The target was a lipoprotein from Neisseria.

Target sequence: MAHKLLLPLICSFAIATACAAESRLYSINAKATGAPFDMTATEIKREPAKSYLSAPGFSERTAAQSRWLMCVYTDLTLKRGFSHFTVVYPPENSDVITLGFANSERAKPKQLLGKDYAPEHMLGEAEEMMPVDTFSLLCGF

Starting binder: NEEAVLKVARFLLSMKSGREAYEKKLREEYGIDDPDYEVTEEEIEENIEEVLDIVFEAIVELDKKRRKK

Structure prediction before any mutation:
């Protein structure tokens, strides 16, 4: 008879949705780094040696924005404690960039990226790891 | 730091796709008629920021071509 539903479940849902922020996922805005354009790169997921980075507007990026994103990849690689990265550009209708990380230029992108390996969507030479030491001096953040 | 920018330009141009994209853009936009034109170390050193801008533009254009339906 008197079946009263209580509200404690609603509080549980609110707490659960806030837990994602505890992972300390990477985020950076271009204007905060001194760039003359507005663009935000946000890590939406990370794995032990991979990151998935959302950058709204990626498909229409300018050369200047692409250069800034290279600095973002470099900074994220450093913050994750690696010395090299490889990048897979998103397919049509996506703004999610995939990064693979390693501590050696001899790491093989195919083995590192696994299911995310897509040589037709990779920067330059599909088998090349990008050294942080080369790019970090270009970037002011 | 000019030395750091030069190091990045050299690295990007050491990749075949980066070099070809840069040289093609120079031939098409700056009227260089030599189909065998090759970028020199002096050209990179004298025009570092322009070289980087052109290389990044070429990378974006290549990616757009690869992603088109």
């Amino acid at each position: 008879m008197a079946h009263k539903l209580l509200l404690p479940l609603i509080c549980s849902f609110a707490i659960a949705t806030a837990c994602a922020a505890e992972s300390r996922l990477y985020s950076i805005n271009a204007k905060a780094t001194g760039a003359p354009f507005d663009m935000t790169a946000t890590e939406i997921k990370r794995e032990p040696a991979k990151s998935y980075l959302s950058a709204p507007g990626f498909s229409e990026r300018t050369a200047a924005q692409s250069r800034w994103l290279m600095c973002v990849y470099t900074d994220l690689t450093l913050k994750r404690g690696f010395s090299h990265f490889t990048v897979v550009y998103p397919p049509e209708n996506s703004d999610v960039i995939t990064l693979g990380f390693a501590n050696s230029e001899r790491a093989k992108p195919k083995q590192l990226l696994g299911k995310d390996y897509a040589p037709e969507h990779m920067l330059g030479e599909a088998e090349e790891m990008m050294p942080v030491d080369t790019f970090s001096l270009l970037c002011g953040f | 730091n000019e030395e750091a920018v030069l190091k990045v330009a050299r690295f990007l141009l050491s990749m075949k796709s980066g070099r070809e994209a840069y040289e093609k853009k120079l031939r098409e936009e700056y009227g260089i008629d030599d189909p065998d034109y090759e970028v020199t170390e002096e050209e990179i050193e004298e025009n570092i920021e322009e070289v980087l801008d052109i290389v990044f533009e070429a990378i974006v254009e290549l990616d757009k071509k690869r992603r088109k339906k």

The structures and effects on binding described here were all computed, not measured, and reflect how a predictive model judged each interface.

## V8F+I59W

We began with swaps on separate binder helices. V8, in helix 1, rested against the target's T134, F135 and L138, while I59, in helix 4, met its Y89 and L123.

The variant was predicted to bind about as well as the starting design, which remained the incumbent. F8 lost T134 and W59 lost Y89, so the extra bulk seemed to fit without buying anything.

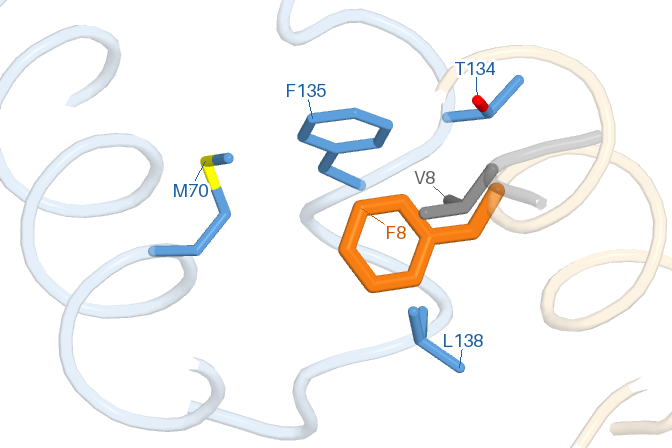
V8F beside the target's M70, T134, F135 and L138, with the old side chain gray, the new one orange and target residues blue. Only one of the repeated predictions is pictured each time, with dashes for its possible hydrogen bonds; the discussion ignores those that don't recur across predictions.

## F56Y+V60G

Both swaps fell in helix 4, where F56 lay against the target's A63, S66, R67 and M70, and V60 against its R61.

Predicted binding was worse, and the variant could not be placed reliably on the target. Tyrosine may have pushed a hydroxyl into a snug site, or glycine may have loosened the helix and given up its contact.

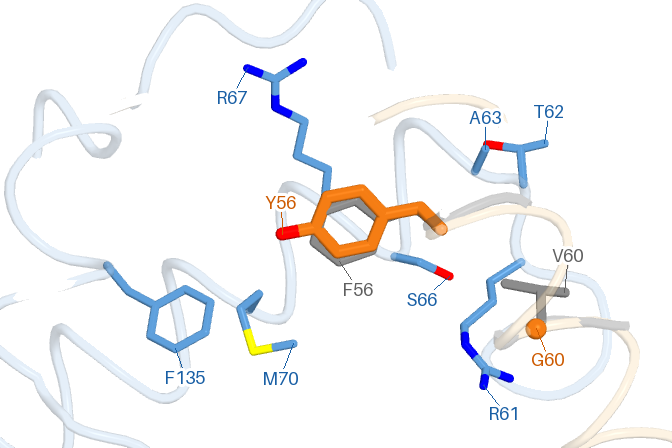
F56Y+V60G with the target's R61, A63, S66, R67 and M70.

## L12F

Back in helix 1, the binder's L12 leaned on the target's F135.

Phenylalanine left predicted binding essentially unchanged and was not kept. It held F135 and reached the target's M70, but the binder's F11 lost touch with the target's E128. There was apparently room for a ring, though little need for one.

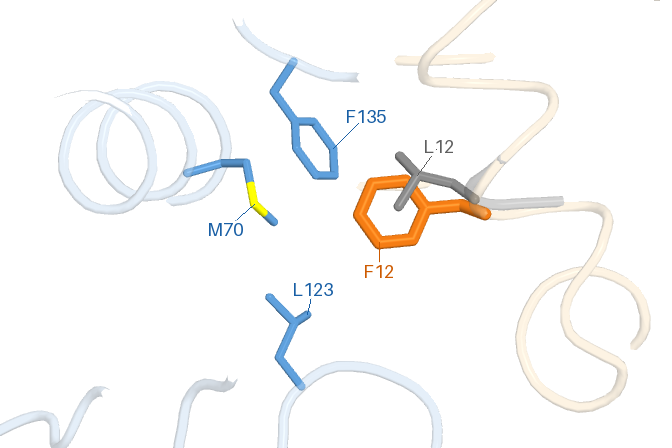
L12F near the target's M70, L123 and F135.

## V5T

The binder's V5, also in helix 1, touched the target's L138.

The prediction hardly moved, and the incumbent stayed. T5 still met L138, probably because threonine has nearly the shape of valine and retains a methyl group.

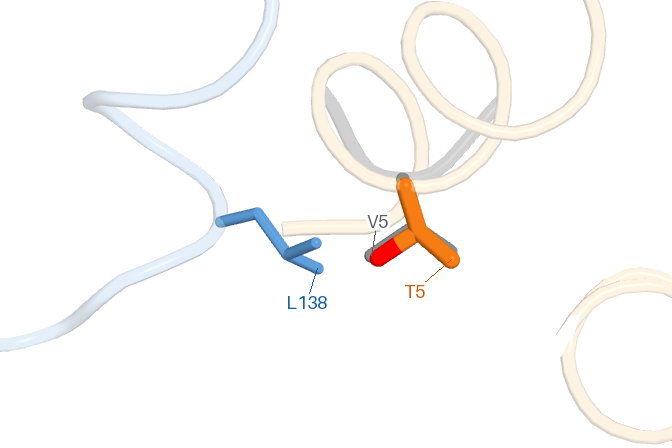
V5T next to the target's L138.

## M15F+K65L

M15 sat in the loop after binder helix 1, against the target's G124 and E128. K65, in helix 4, had no lasting contact with the target.

This variant was predicted to bind far better and became the incumbent. F15 now lay against the target's M130, while L65 stayed clear of the interface. Elsewhere, the binder's K7 gained a hydrogen bond to the target's D133 backbone, and its A4 and L52 met the target's L138 and R67, although its E49 lost a salt bridge. An aromatic ring against methionine is a favorable pairing, but neither swap was tested alone.

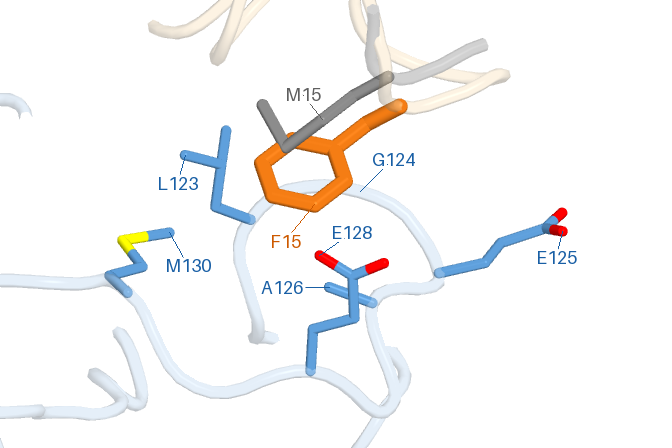
M15F among the target's L123, G124, E125, E128 and M130.

## V55I

V55 belonged to binder helix 4 and did not consistently touch the target.

With isoleucine, the design was predicted to bind better, and the swap was carried forward. I55 made no steady contact either, so the contacts offered no explanation. The added carbon may have improved packing within the binder.

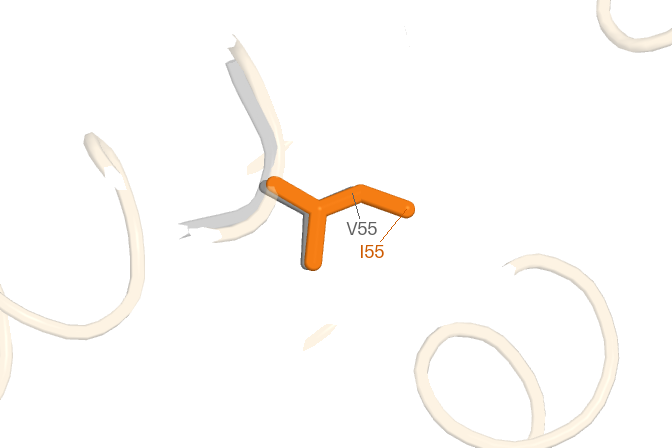
V55I, with no target residue close enough to draw.

## E38Q+I48P

Neither E38, in a binder loop, nor I48, in helix 4, engaged the target.

Predicted binding improved, making this the new incumbent. Both new residues stayed off the interface, but the binder's V5 regained the target's L138, and its E49 recovered the salt bridge to the target's R67. Proline can suit the start of a helix and might have positioned E49, though removing the charge at 38 could also have mattered.

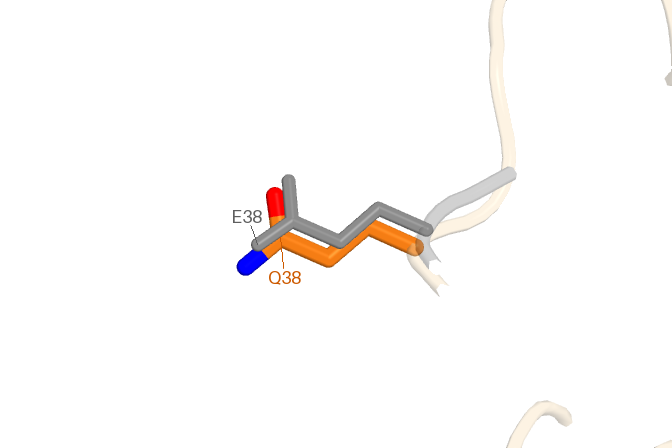
E38Q, with no target residue near enough to show.

## F56P+D63M

In helix 4, F56 covered the target's A63, S66, R67 and M70. The binder's D63 formed a salt bridge with the target's R61 and touched its Y89.

The pair was predicted to bind far worse, with no trustworthy bound arrangement. A mid-helix proline removes a backbone hydrogen bond, and here it also removed a well-surrounded ring, while methionine cannot form a salt bridge. Either change could have been responsible.

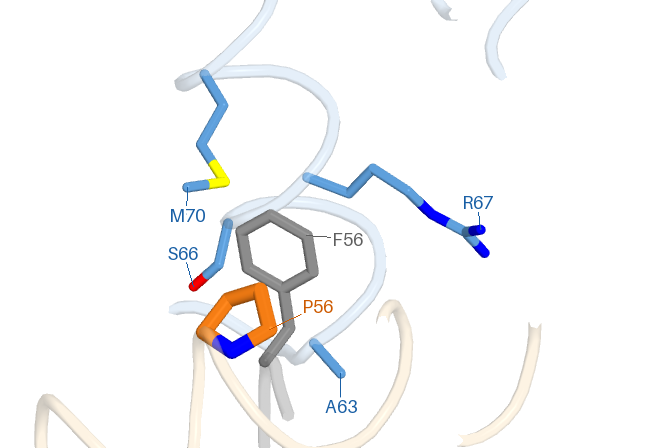
F56P facing the target's A63, S66, R67 and M70.

## F15M+R67H

The binder's loop residue F15 touched the target's E128 and M130. Its R67, late in helix 4, met the target's F58 and hydrogen-bonded to the P90 backbone, but lay near the target's similarly charged R61.

No clear change in binding was predicted, so the incumbent held. M15 met the target's G124, E125 and M130. H67 kept the P90 bond, nestled against the target's P90, P91 and H121, and hydrogen-bonded to that histidine. Either the ring at 15 was dispensable, or H67 made up for its loss.

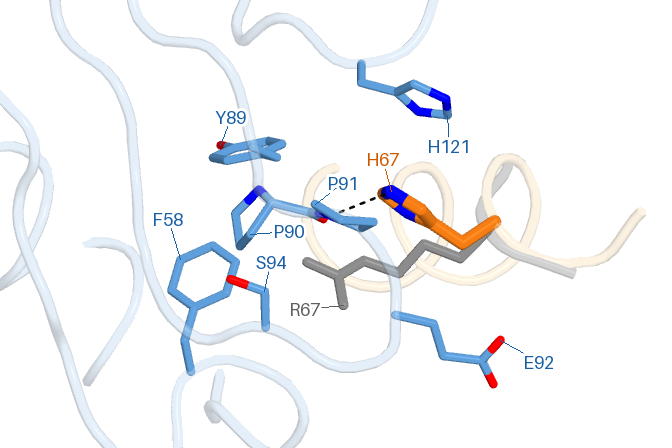
R67H near the target's F58, P90, P91 and H121.

## E57D+R67E

E57, in binder helix 4, touched the target's A63. Further along, the binder's R67 contacted the target's F58 and P90, close to R61.

This variant was predicted to bind worse. D57 still touched A63, while E67 hydrogen-bonded to the backbone of the target's E92 and sat near its negative side chain. Reversing the charge may have traded one repulsion for another, and aspartate's weaker preference for helices could have added to the cost.

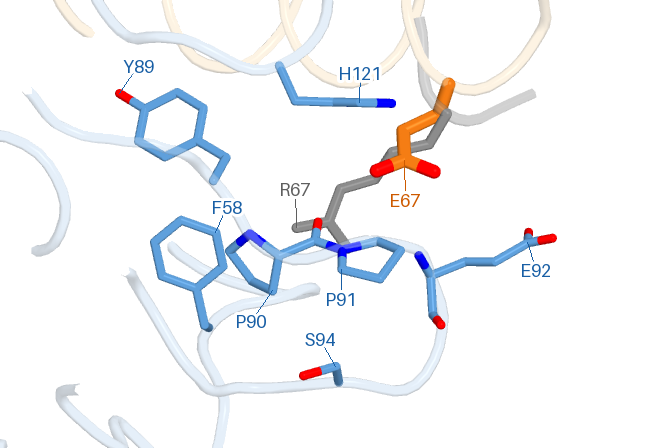
R67E with the target's F58, P90, P91 and E92.

## K64E+K68L

Near the end of binder helix 4, K64 only grazed the target's S59 and R61, and K68 had no regular partner.

Predicted binding stayed level, and neither swap was adopted. E64 merely brushed S59 and L68 remained unengaged, suggesting that these positions were too peripheral for their charges to matter much.

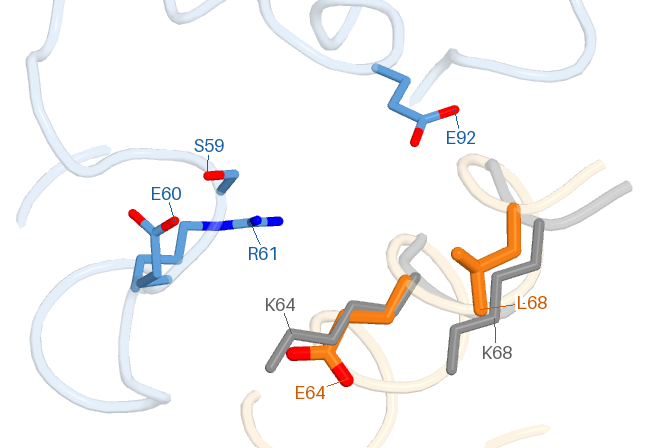
K64E+K68L beside the target's S59, E60, R61 and E92.

## A4V+D63N

A4, in binder helix 1, sat against the target's L137 and L138. D63, in helix 4, paired with the target's R61 and touched Y89.

Together the swaps were predicted to weaken binding. V4 kept both leucines, but the binder's V5 lost L138 and its K7 lost the target's D133 and T134. N63 retained Y89, with a hydrogen bond to R61 replacing the salt bridge. Valine may have nudged helix 1 away, and a neutral amide probably held arginine less firmly.

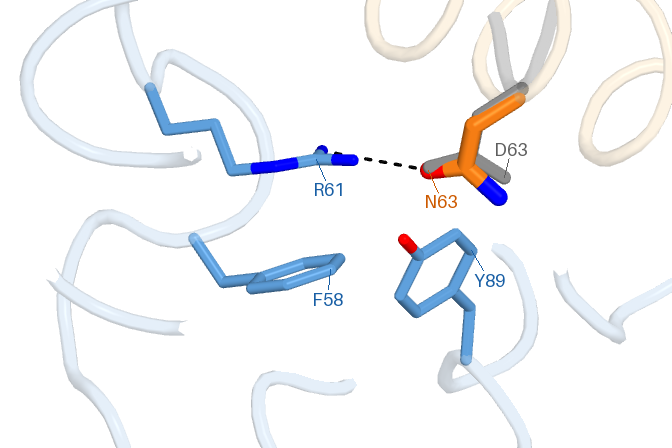
D63N with the target's F58, R61 and Y89.

## V8A

The binder's V8 lay in helix 1 against the target's T134, F135 and L138.

Alanine was predicted to bind about equally well and was not retained. A8 reached only F135. Since phenylalanine had also been tolerated here, side-chain size at this position seemed to matter little.

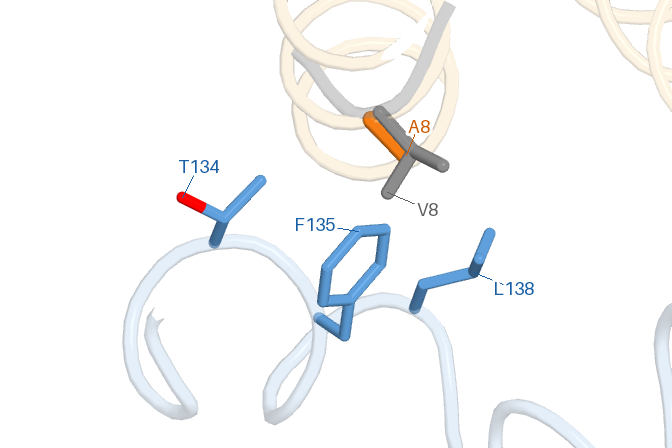
V8A opposite the target's T134, F135 and L138.

## G18I+A58V

G18, in binder helix 2, and A58, in helix 4, both lacked persistent contact with the target.

The variant was predicted to bind better and took over as incumbent. I18 just skimmed the target's G124, and V58 stayed away, so direct contacts explained little. Replacing glycine may have stiffened helix 2, or the larger side chains may have filled space inside the binder.

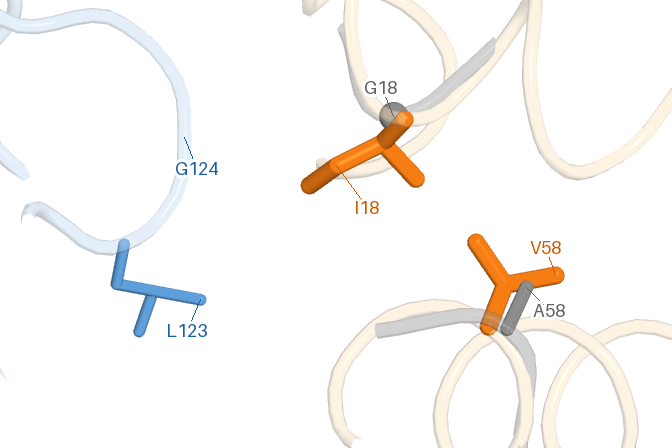
G18I+A58V near the target's L123 and G124.

## I59P+R67E

In binder helix 4, I59 rested on the target's Y89 and L123. The binder's R67 now touched the target's S59, still near R61.

Binding was predicted to be far worse. P59 kept Y89 and made a backbone hydrogen bond to R61 but lost L123, while E67 sat against the target's E92. The binder's D63 also lost Y89. Proline probably distorted the helix, and glutamate was again next to an acidic residue, but their effects could not be separated.

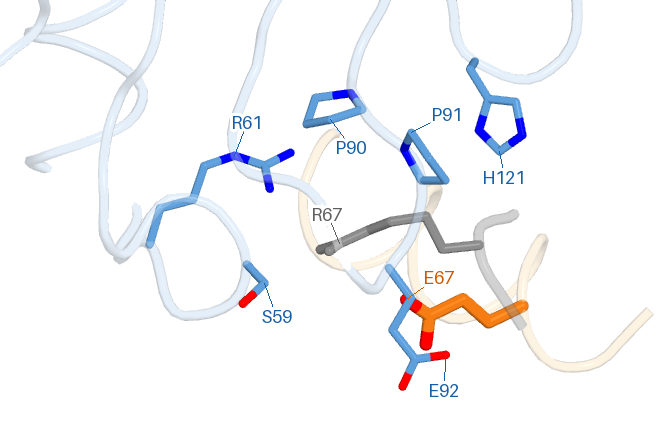
R67E amid the target's S59, R61, P91 and E92.

## I59D+R67Q

These swaps replaced the same binder residues, I59 against the target's Y89 and L123, and R67 beside its S59 and R61.

Predicted binding was comparable to that of the incumbent, which stayed. D59 lost L123 but touched and hydrogen-bonded to Y89. Q67 met the target's P91 and hydrogen-bonded to the P90 and E92 backbones. Polar contacts may have offset the lost hydrophobic one, with neutral glutamine avoiding repulsion from either R61 or E92.

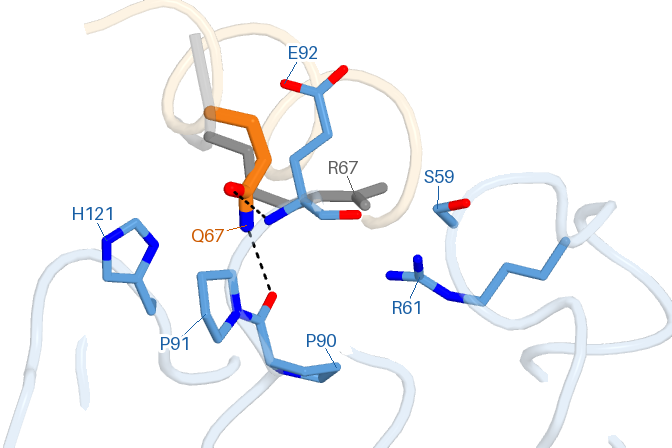
R67Q among the target's R61, P90, P91 and E92.

## D53K+R66I

In helix 4, the binder's D53 formed a salt bridge with the target's R67, and its R66 hydrogen-bonded to the target's M122 backbone.

The swaps made little difference to predicted binding and were left behind. K53 only brushed the target's A63, while I66 lay against its E120 and H121. The lost polar links were perhaps modest contributors, or the new packing compensated.

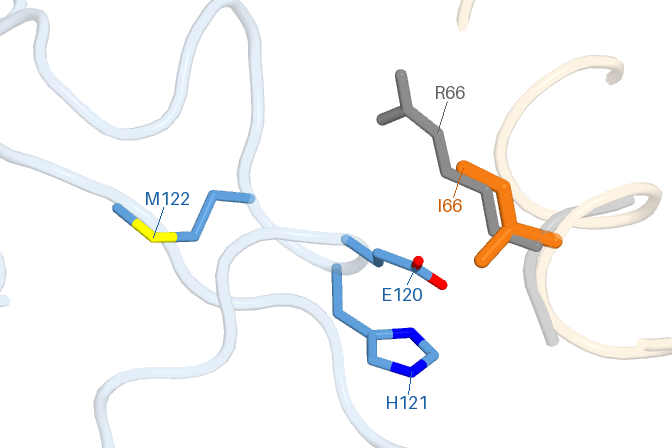
R66I alongside the target's E120, H121 and M122.

## The resulting design

The best design overall carried M15F+G18I+E38Q+I48P+V55I+A58V+K65L. It was predicted to bind far better than the starting binder, with a confidently modelled interface.

Final binder: NEEAVLKVARFLLSFKSIREAYEKKLREEYGIDDPDYQVTEEEIEENPEEVLDIIFEVIVELDKLRRKK

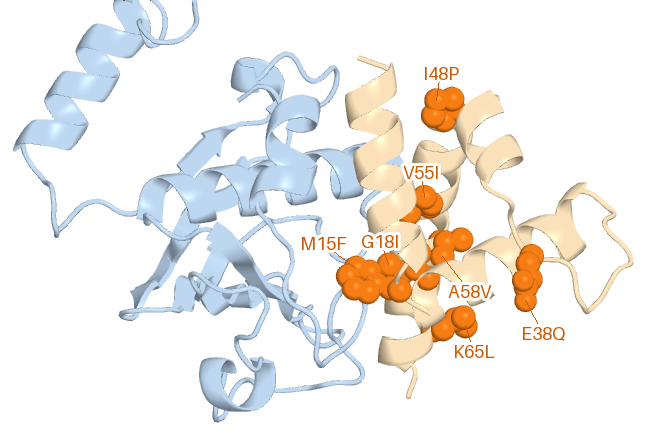
The whole final complex, with the target pale blue, the binder pale orange and side chains that differ from the start as orange spheres.

## What the predictions favored

The predictions favored hydrophobic side chains on binder helix 1, with A4, V5, V8, F11 and L12 covering the target's surface from M130 to L138. Size was flexible at 8 and 12, whereas alanine remained the safer choice at 4. Phenylalanine or methionine at 15 reached the target's M130, and the backbone of binder residues 16 and 17 held the target's E125.

On helix 4, they favored keeping the aromatic F56 against the target's A63, S66, R67 and M70, and both V60 and the acidic D63 at its R61. Every variant altering these was predicted to bind worse, though always with a second swap. Position 59 tolerated hydrophobic or hydrogen-bonding partners for the target's Y89. E49 and D53 paired with the target's R67, but the D53 bridge appeared negotiable.

Several predicted gains came from positions with little or no target contact, including the isolated V55I, so the binder's own structure deserved attention. The choices to avoid were proline in the middle of helix 4 and glutamate at binder position 67, near the target's E92, where arginine, histidine and glutamine were all tolerated.